# Interface mutations in a minibinder for a HIT domain-containing protein

The site on this HIT domain-containing protein mixes hydrophobic side chains with charged groups and exposed loop backbone. A binder has to cover the nonpolar surface while replacing the hydrogen bonds that nearby polar groups make with water. The starting design is a helical minibinder of 81 residues.

Target sequence, possibly one domain of the protein: MATLFSKIIDGEIPGHFVWKDDVCVAFLVIDPFTDGHTIVVPRAEVDQWTDAEDDVLAHLTRVAKQIGLAQKSAFSAERAGLMVMGYEVPHLHVHVWPTTSIADFDLFKIVTHGEDQQVLAANADRLRTALRDLGHDDVVAG

Starting binder: DDDEDEEERLKRALALYAEARKLLRKLNRKYIEEAGDDEEERKGGFEKIMKLWRAIYEAITDVDEEGLRKLIAIIEYLLSQ

Modelled complex:
């Protein structure tokens, strides 16, 4: 059975996409650590990052870097956080989120800060604009 | 009832999923506040939240309306404690 993320990629379940290419997509997290929190997800259903093909893993990291640059610009963040966890959904996803202090890495606060769909849409638009400013017009979704 | 539109089932399940997540966020905030600086209570509350979160994800993945309704009821009960 297809994973939740494959259903989002296929359009069966909605998502706020900011990036689509032949290897991966990126869309906003609905229970973010901070505004603009995004995951980069390979189209291939790979569970653990250590099972991913080297070229796929490298590509996901390059995309995550571009998302992080956009987040720093769009949300005036000091740093972008980067994390692979994988205990919640068995489909590899790379977390990237705007950070301003170590408090933005508190895992106990996961699922405490949900956003409504209008805020998610607005944050996605901000990221799309920043990604276009970085020269990624051809892969920006939305 | 016999010939239910698959799209309508998905819309109902997505609405239940959104409700379940909203309640789970509220429960997590309650557990965090109640635990304060107690490390064992913080760990215990977090483990309960993660189990419910995974169950909610599994239910929406399977478009399981009944499962989502049961999870909502469980979370509402836990919130009442």
């Amino acid at each position: 059975m297809a994973t939740l993320f494959s259903k989002i990629i296929d359009g069966e379940i909605p998502g706020h996409f900011v990036w689509k290419d032949d290897v991966c997509v990126a869309f906003l997290v609905i229970d973010p650590f901070t505004d603009g929190h995004t995951i980069v997800v390979p189209r291939a259903e790979v569970d653990q990052w250590t099972d991913a093909e080297d070229d796929v893993l490298a590509h996901l990291t390059r995309v995550a870097k571009q998302i992080g640059l956009a987040q720093k610009s769009a949300f005036s963040a000091e740093r972008a956080g980067l994390m692979v966890m994988g205990y919640e959904v068995p489909h590899l996803h790379v977390h990237v989120w705007p950070t301003t202090s170590i408090a933005d890495f508190d895992l106990f606060k996961i699922v405490t800060h949900g956003e409504d769909q209008q805020v998610l849409a607005a944050n996605a638009d901000r990221l799309r604009t920043a990604l276009r400013d970085l020269g990624h017009d051809d892969v920006v979704a939305g | 009832d016999d010939d239910e539109d698959e799209e309508e089932r998905l819309k109902r399940a997505l609405a239940l999923y959104a409700e379940a997540r909203k309640l789970l966020r509220k429960l997590n905030r309650k557990y965090i506040e109640e635990a304060g600086d107690d490390e064992e209570e913080r760990k215990g509350g977090f483990e309960k939240i993660m189990k419910l979160w995974r169950a909610i994800y599994e239910a929406i993945t399977d478009v399981d309306e009944e499962g989502l309704r049961k999870l909502i009821a469980i979370i509402e009960y836990l919130l009442s404690q």

All structures and binding changes are computational predictions, unconfirmed by measurement. Each variant is built from and compared with the incumbent, the best design so far. Mutations always refer to the binder.

(1) The combination of N28R, E41K and F46L is predicted to weaken binding. In the starting binder, N28 hydrogen-bonds to the backbone of target V111, F46 rests against target L107, F108 and I110, and binder E41 has no stable contact. The variant cannot be placed reliably, so its contacts are unknown.

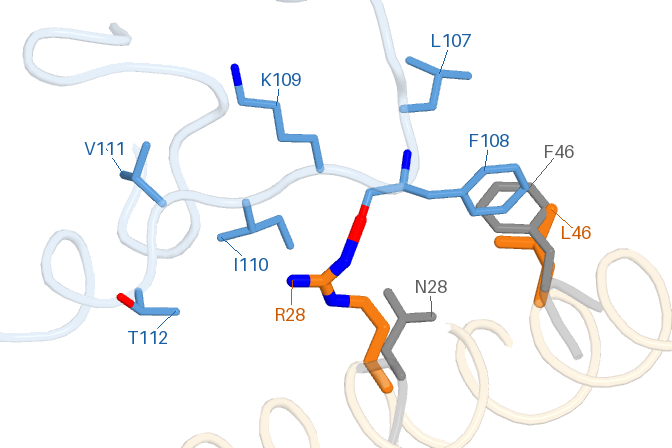
N28R and F46L near target L107 to T112, with old side chains gray, new ones orange and target residues blue. Only one of the repeated predictions is pictured each time, with dashes for its possible hydrogen bonds; only those that persist from model to model count as bonds in the text.

(2) The computed effect of N28R and F46L on binding is negative, so the decline does not require E41K. The binder shifts: R28 lies against target F108 without the former backbone hydrogen bond, and L46 keeps no stable contact. Binder L24 and R25 also leave target V111. Leucine may be too small to replace the phenyl ring, although neither mutation is tested alone.

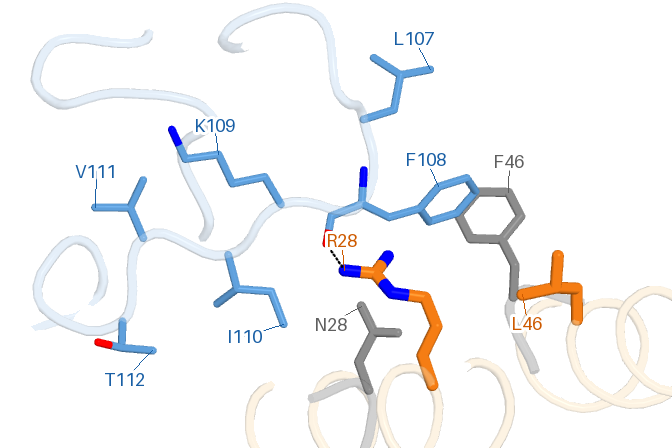
N28R and F46L beside target L107, F108, I110 and V111.

(3) Following R21M and W53S, predicted binding is reduced. Methionine cannot form the salt bridge from binder R21 to target D31, and serine lacks the ring that covers target I110 and V111. No dependable pose emerges, and either loss could be responsible.

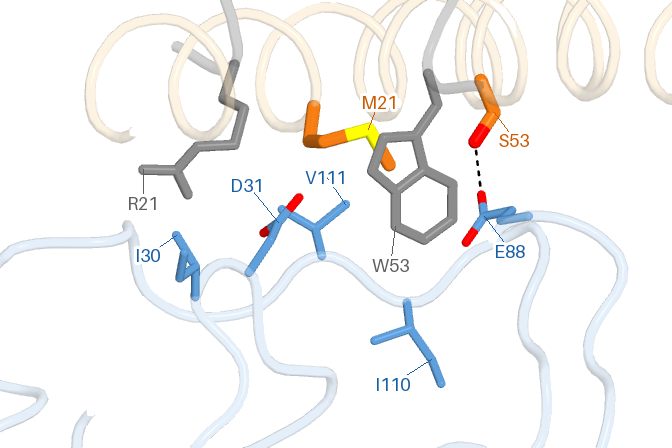
R21M and W53S with target D31, I110 and V111.

(4) The modelled grip of the L24F, R29N and M50V variant loosens. In the incumbent, L24 meets target V111, R29 hydrogen-bonds to the backbone of target T112, and M50 grazes target I110. The shorter asparagine may not reach that backbone, but the new pose is too uncertain to tell.

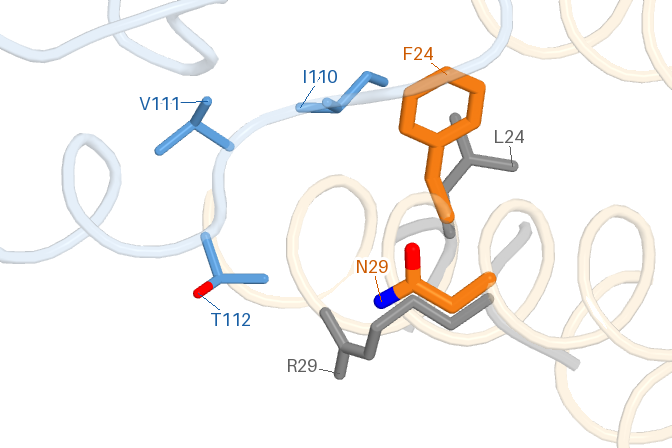
R29N and L24F near target I110, V111 and T112.

(5) Against the incumbent, the I32K, F46V and I60V variant is predicted to bind far worse, and its placement is unresolved. Lysine at binder position 32 may repel target K109, which the isoleucine contacts. The valines remove the ring at position 46 and shorten a side chain that only just reaches target L4 and I13.

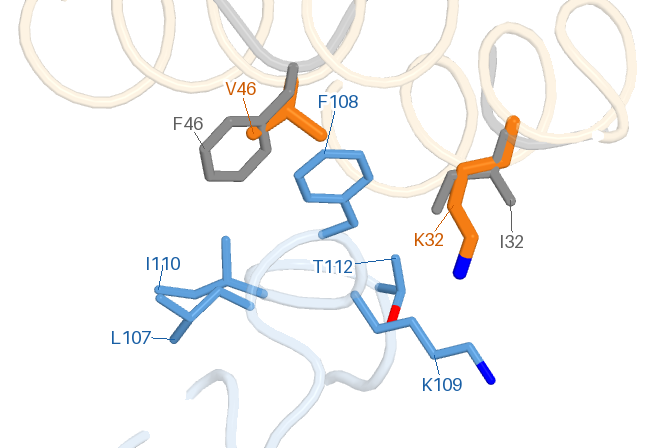
F46V and I32K overlaid on the incumbent's pose, near target L107 to I110.

(6) Should the binder carry N28V, R29S and W53G, its affinity is expected to fall. These mutations replace the side chains that hydrogen-bond to the backbone of target V111 and T112 and remove the tryptophan ring. Glycine may also destabilize the binder's second helix. No reliable pose is available to distinguish these explanations.

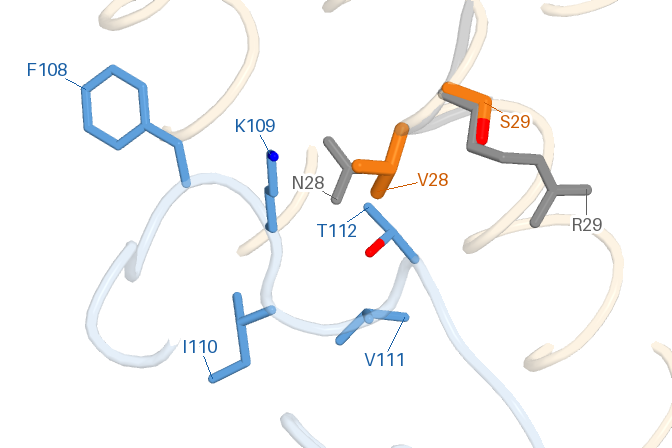
N28V and R29S overlaid on the incumbent's pose, near target V111 and T112.

(7) Pairing I32K with F46L weakens predicted binding and leaves the pose undetermined. The incumbent's I32 and F46 together cover target L107 through I110. Every variant so far that lacks F46 fares worse, which suggests that this patch favors a ring, though other mutations always accompany the change.

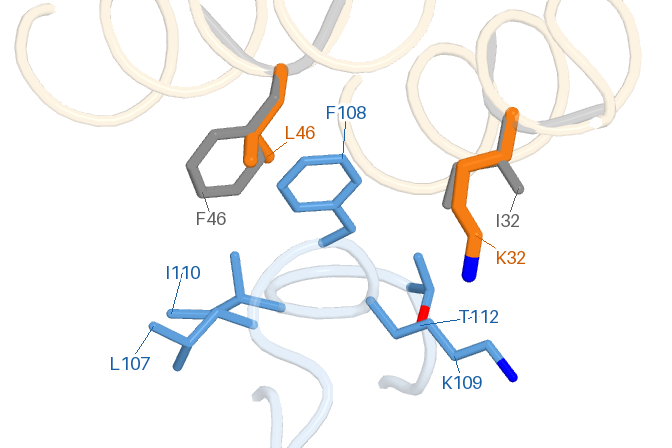
F46L and I32K overlaid on the incumbent's pose, beside target L107 to I110.

(8) The predicted effect of R21Q and I60V is strongly negative. Glutamine is polar but uncharged, so it cannot preserve the salt bridge to target D31, and valine offers less surface to target L4 and I13. Either could matter, as the variant yields no trustworthy pose to inspect. The starting design remains the incumbent.

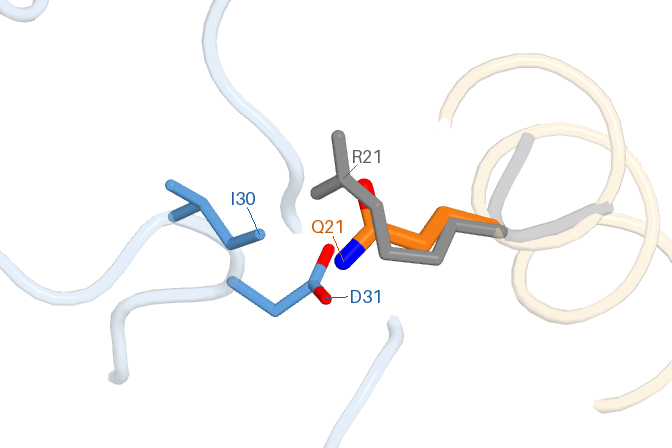
R21Q overlaid on the incumbent's pose, near target I30 and D31.

(9) Following L14V, R25Y and R29L, modelled binding is reduced. In the incumbent, L14 contacts target P14, R25 pairs with target D31 while lying along V111 to G114, and R29 bonds to the backbone of target T112. Losing the arginines' polar interactions is a plausible cause, although the variant's placement is uncertain.

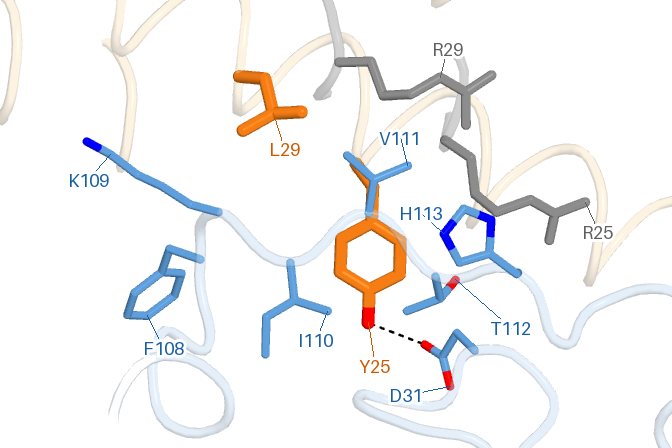
R25Y and R29L with target D31, V111, T112 and H113.

(10) The predicted grip of the R42K, Y57N and I60L variant tightens greatly. Binder K42 retains contact with target F108. Binder N57 still meets target L4 and V89, and adds a hydrogen bond to the backbone of target E88. Binder L60 settles against target L4 and I13, which isoleucine only grazes.

Elsewhere, binder R54 gains contact with target P90, L14 moves from target P14 to I13, and Y17 leaves target I30. The new hydrogen bond and closer nonpolar fit may explain the gain, but their shares cannot be separated. All three mutations carry forward in the new incumbent.

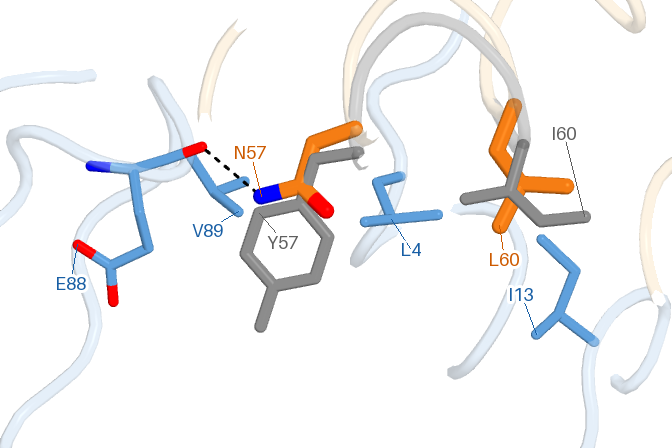
Y57N and I60L with target L4, I13, E88 and V89.

(11) Relative to this incumbent, the R25L, W53F and L60D variant is computed to bind far worse, with no credible pose. It gives up a salt bridge to target D31, shrinks the ring over target I110 and V111, and introduces a carboxylate where leucine meets target L4 and I13. Burying a charge there is probably costly.

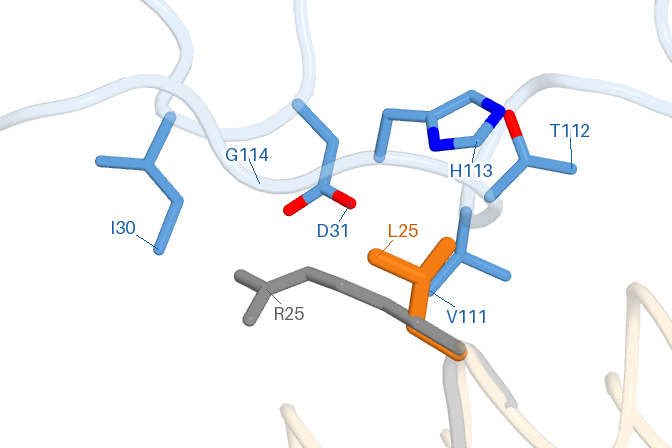
R25L overlaid on the incumbent's pose, near target D31 and V111 to G114.

(12) Should the binder carry L60I and T61R, its affinity is expected to hold roughly steady. Binder I60 keeps target L4 but loses I13, while R61 extends beyond target T3 to lie against M1, L4 and K7. The changes may offset one another, or both may be minor. Neither is retained.

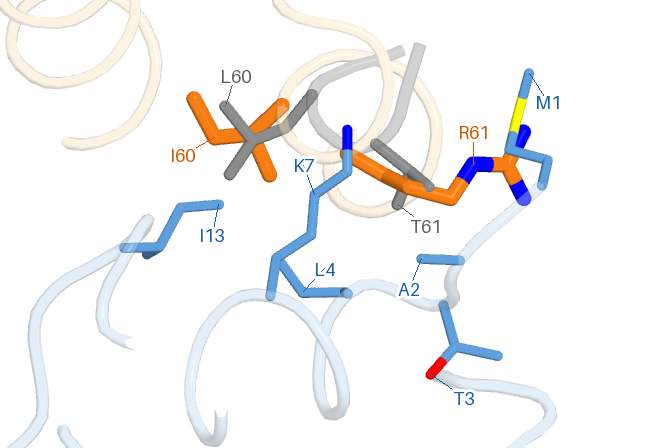
T61R and L60I near target M1, T3, L4, K7 and I13.

(13) Introducing L14M and K43A strengthens predicted binding. Binder M14 contacts target I13 as leucine does, and A43 brushes target F108, whereas the lysine has no stable contact. Binder L10 gains target E12, while T61 loses its backbone hydrogen bond to target K7. These small changes do not clearly explain the improvement. The variant becomes the incumbent, with both mutations retained.

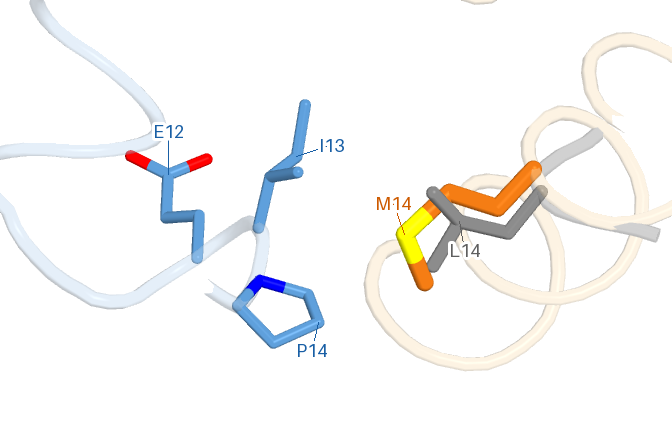
L14M beside target E12, I13 and P14.

(14) The modelled effect of K42F and W53K is strongly negative. Binder F42 contacts target K109 instead of F108. Binder K53 forms a salt bridge with target E88 but abandons I110 and V111, and binder R25 loses target V111 and T112. The new charge pair apparently cannot compensate for the lost packing.

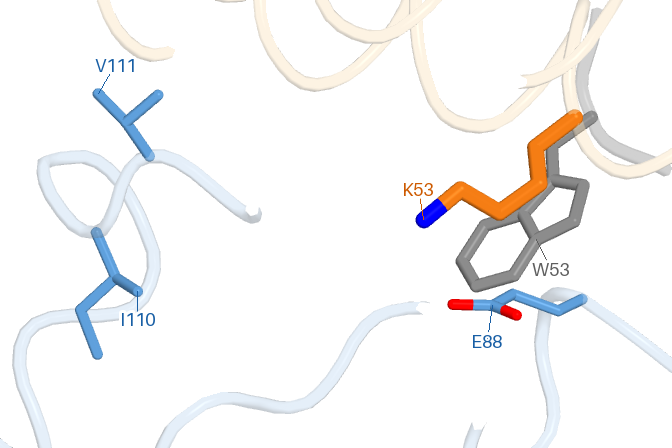
W53K with target E88, I110 and V111.

(15) Following R29H and T61M, computed binding is reduced. Binder H29 preserves the hydrogen bond to the backbone of target T112 but lacks arginine's packing against T112 and H113. Binder M61 adds target A2, while I32 loses target F108. The hydrogen bond may therefore be only part of what R29 contributes.

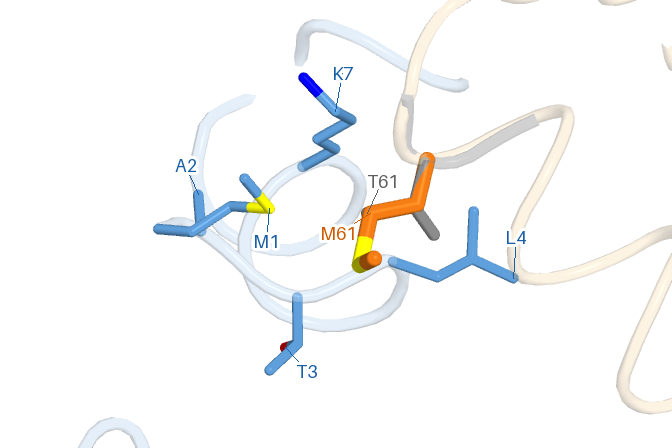
T61M near target A2 and T3.

(16) The predicted grip of the R29T and T61D variant loosens sharply. Threonine is probably too short to reproduce arginine's contacts with target T112 and H113, and aspartate brings a charge to the position facing target T3. Without a reliable pose, the cause remains open.

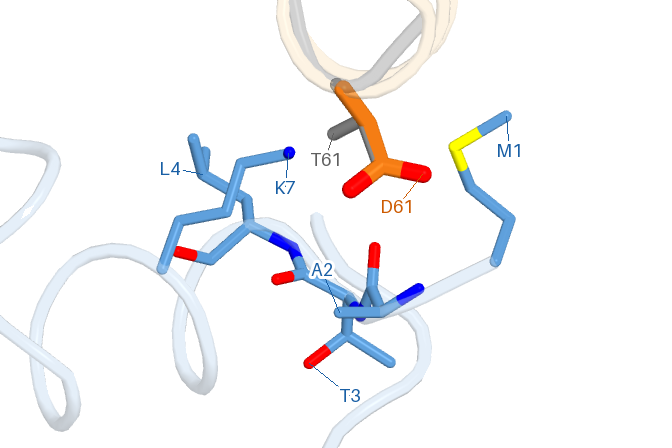
T61D overlaid on the incumbent's pose, near target T3, L4 and K7.

(17) Compared with the incumbent, the I32D and W53K variant is predicted to bind far worse. Binder D32 scarcely reaches target F108, against which isoleucine packs. Binder K53 now pairs with target D31 but again leaves I110 and V111, and binder R25 gains a salt bridge to target E115. As in variant 14, added charge pairs seem a poor exchange for hydrophobic coverage.

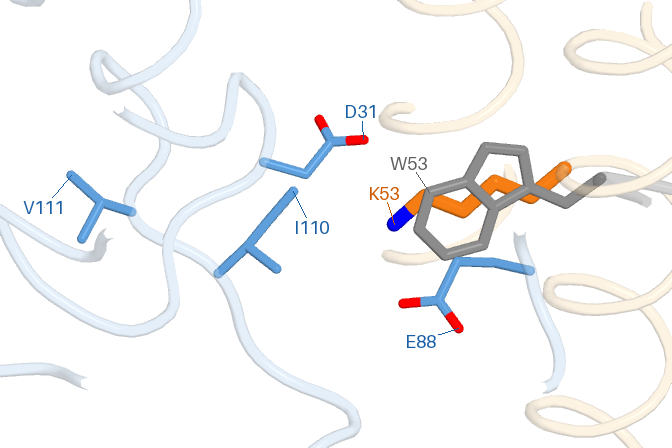
W53K with target D31, E88, I110 and V111.

(18) Should the binder carry N57G and D62R, its affinity is expected to fall steeply. Binder G57 loses both the packing against target L4 and V89 and the hydrogen bond to the backbone of target E88. Binder R62 makes fuller contact with target M1 than aspartate does. The glycine, which also has a low helix propensity, is the likelier cause, though it is not tested alone.

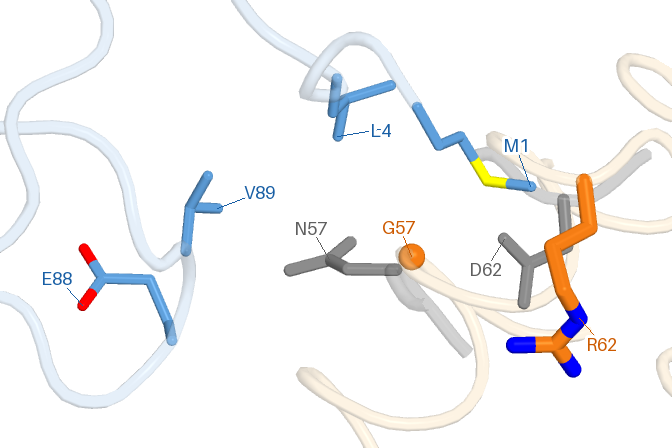
N57G and D62R with target M1, L4, E88 and V89.

(19) Combining L10M with N28D greatly weakens predicted binding. Binder M10 keeps target I13 but loses E12. Binder D28 bonds to the backbone of target I110 instead of F108 and V111, and binder R29 loses its hydrogen bond to target T112. Unlike asparagine, a charged aspartate side chain cannot donate hydrogen bonds, which may account for this rearrangement.

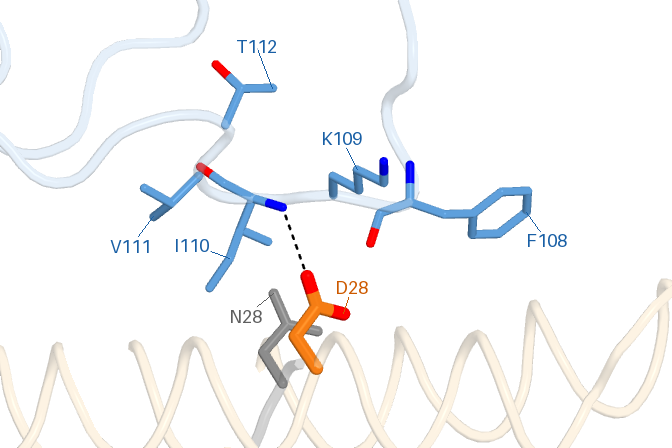
N28D beside target F108 to T112.

The best design overall is variant 13, which carries L14M, R42K, K43A, Y57N and I60L. It is predicted to bind far better than the starting design, and its interface is modelled with confidence.

Final binder: DDDEDEEERLKRAMALYAEARKLLRKLNRKYIEEAGDDEEEKAGGFEKIMKLWRAINEALTDVDEEGLRKLIAIIEYLLSQ

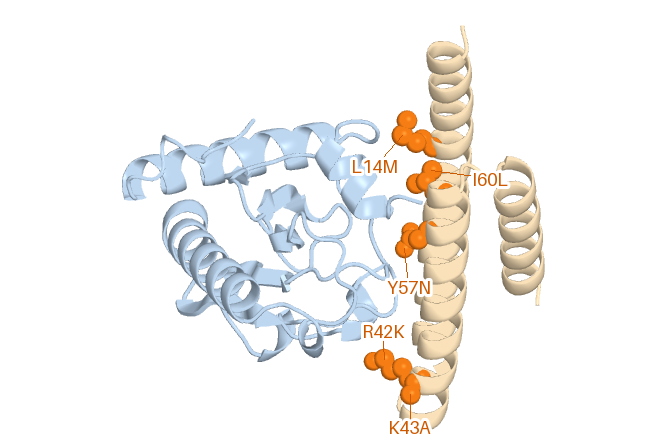
The final complex, with the target pale blue, the binder pale orange and side chains that differ from the start as orange spheres.

The predictions favor a binder that combines nonpolar coverage with hydrogen bonds to the target backbone, although the preference at each position is inferred from mutations made in groups. On the binder's first helix, they favor arginines at 21 and 25 to pair with target D31, asparagine at 28 for the backbone of target F108 and V111, arginine at 29 along target T112 and H113, and a hydrophobic residue at 32 against target F108.

On the second helix, they favor large aromatic side chains at 46 and 53 over target L107, F108, I110 and V111. Asparagine at 57 suits the backbone of target E88, and an aliphatic residue such as leucine at 60 suits target L4 and I13. The predictions argue against shrinking the aromatic rings, trading their packing for salt bridges, replacing the interface arginines, placing glycine at 53 or 57, or introducing aspartate at binder positions 28, 32, 60 or 61.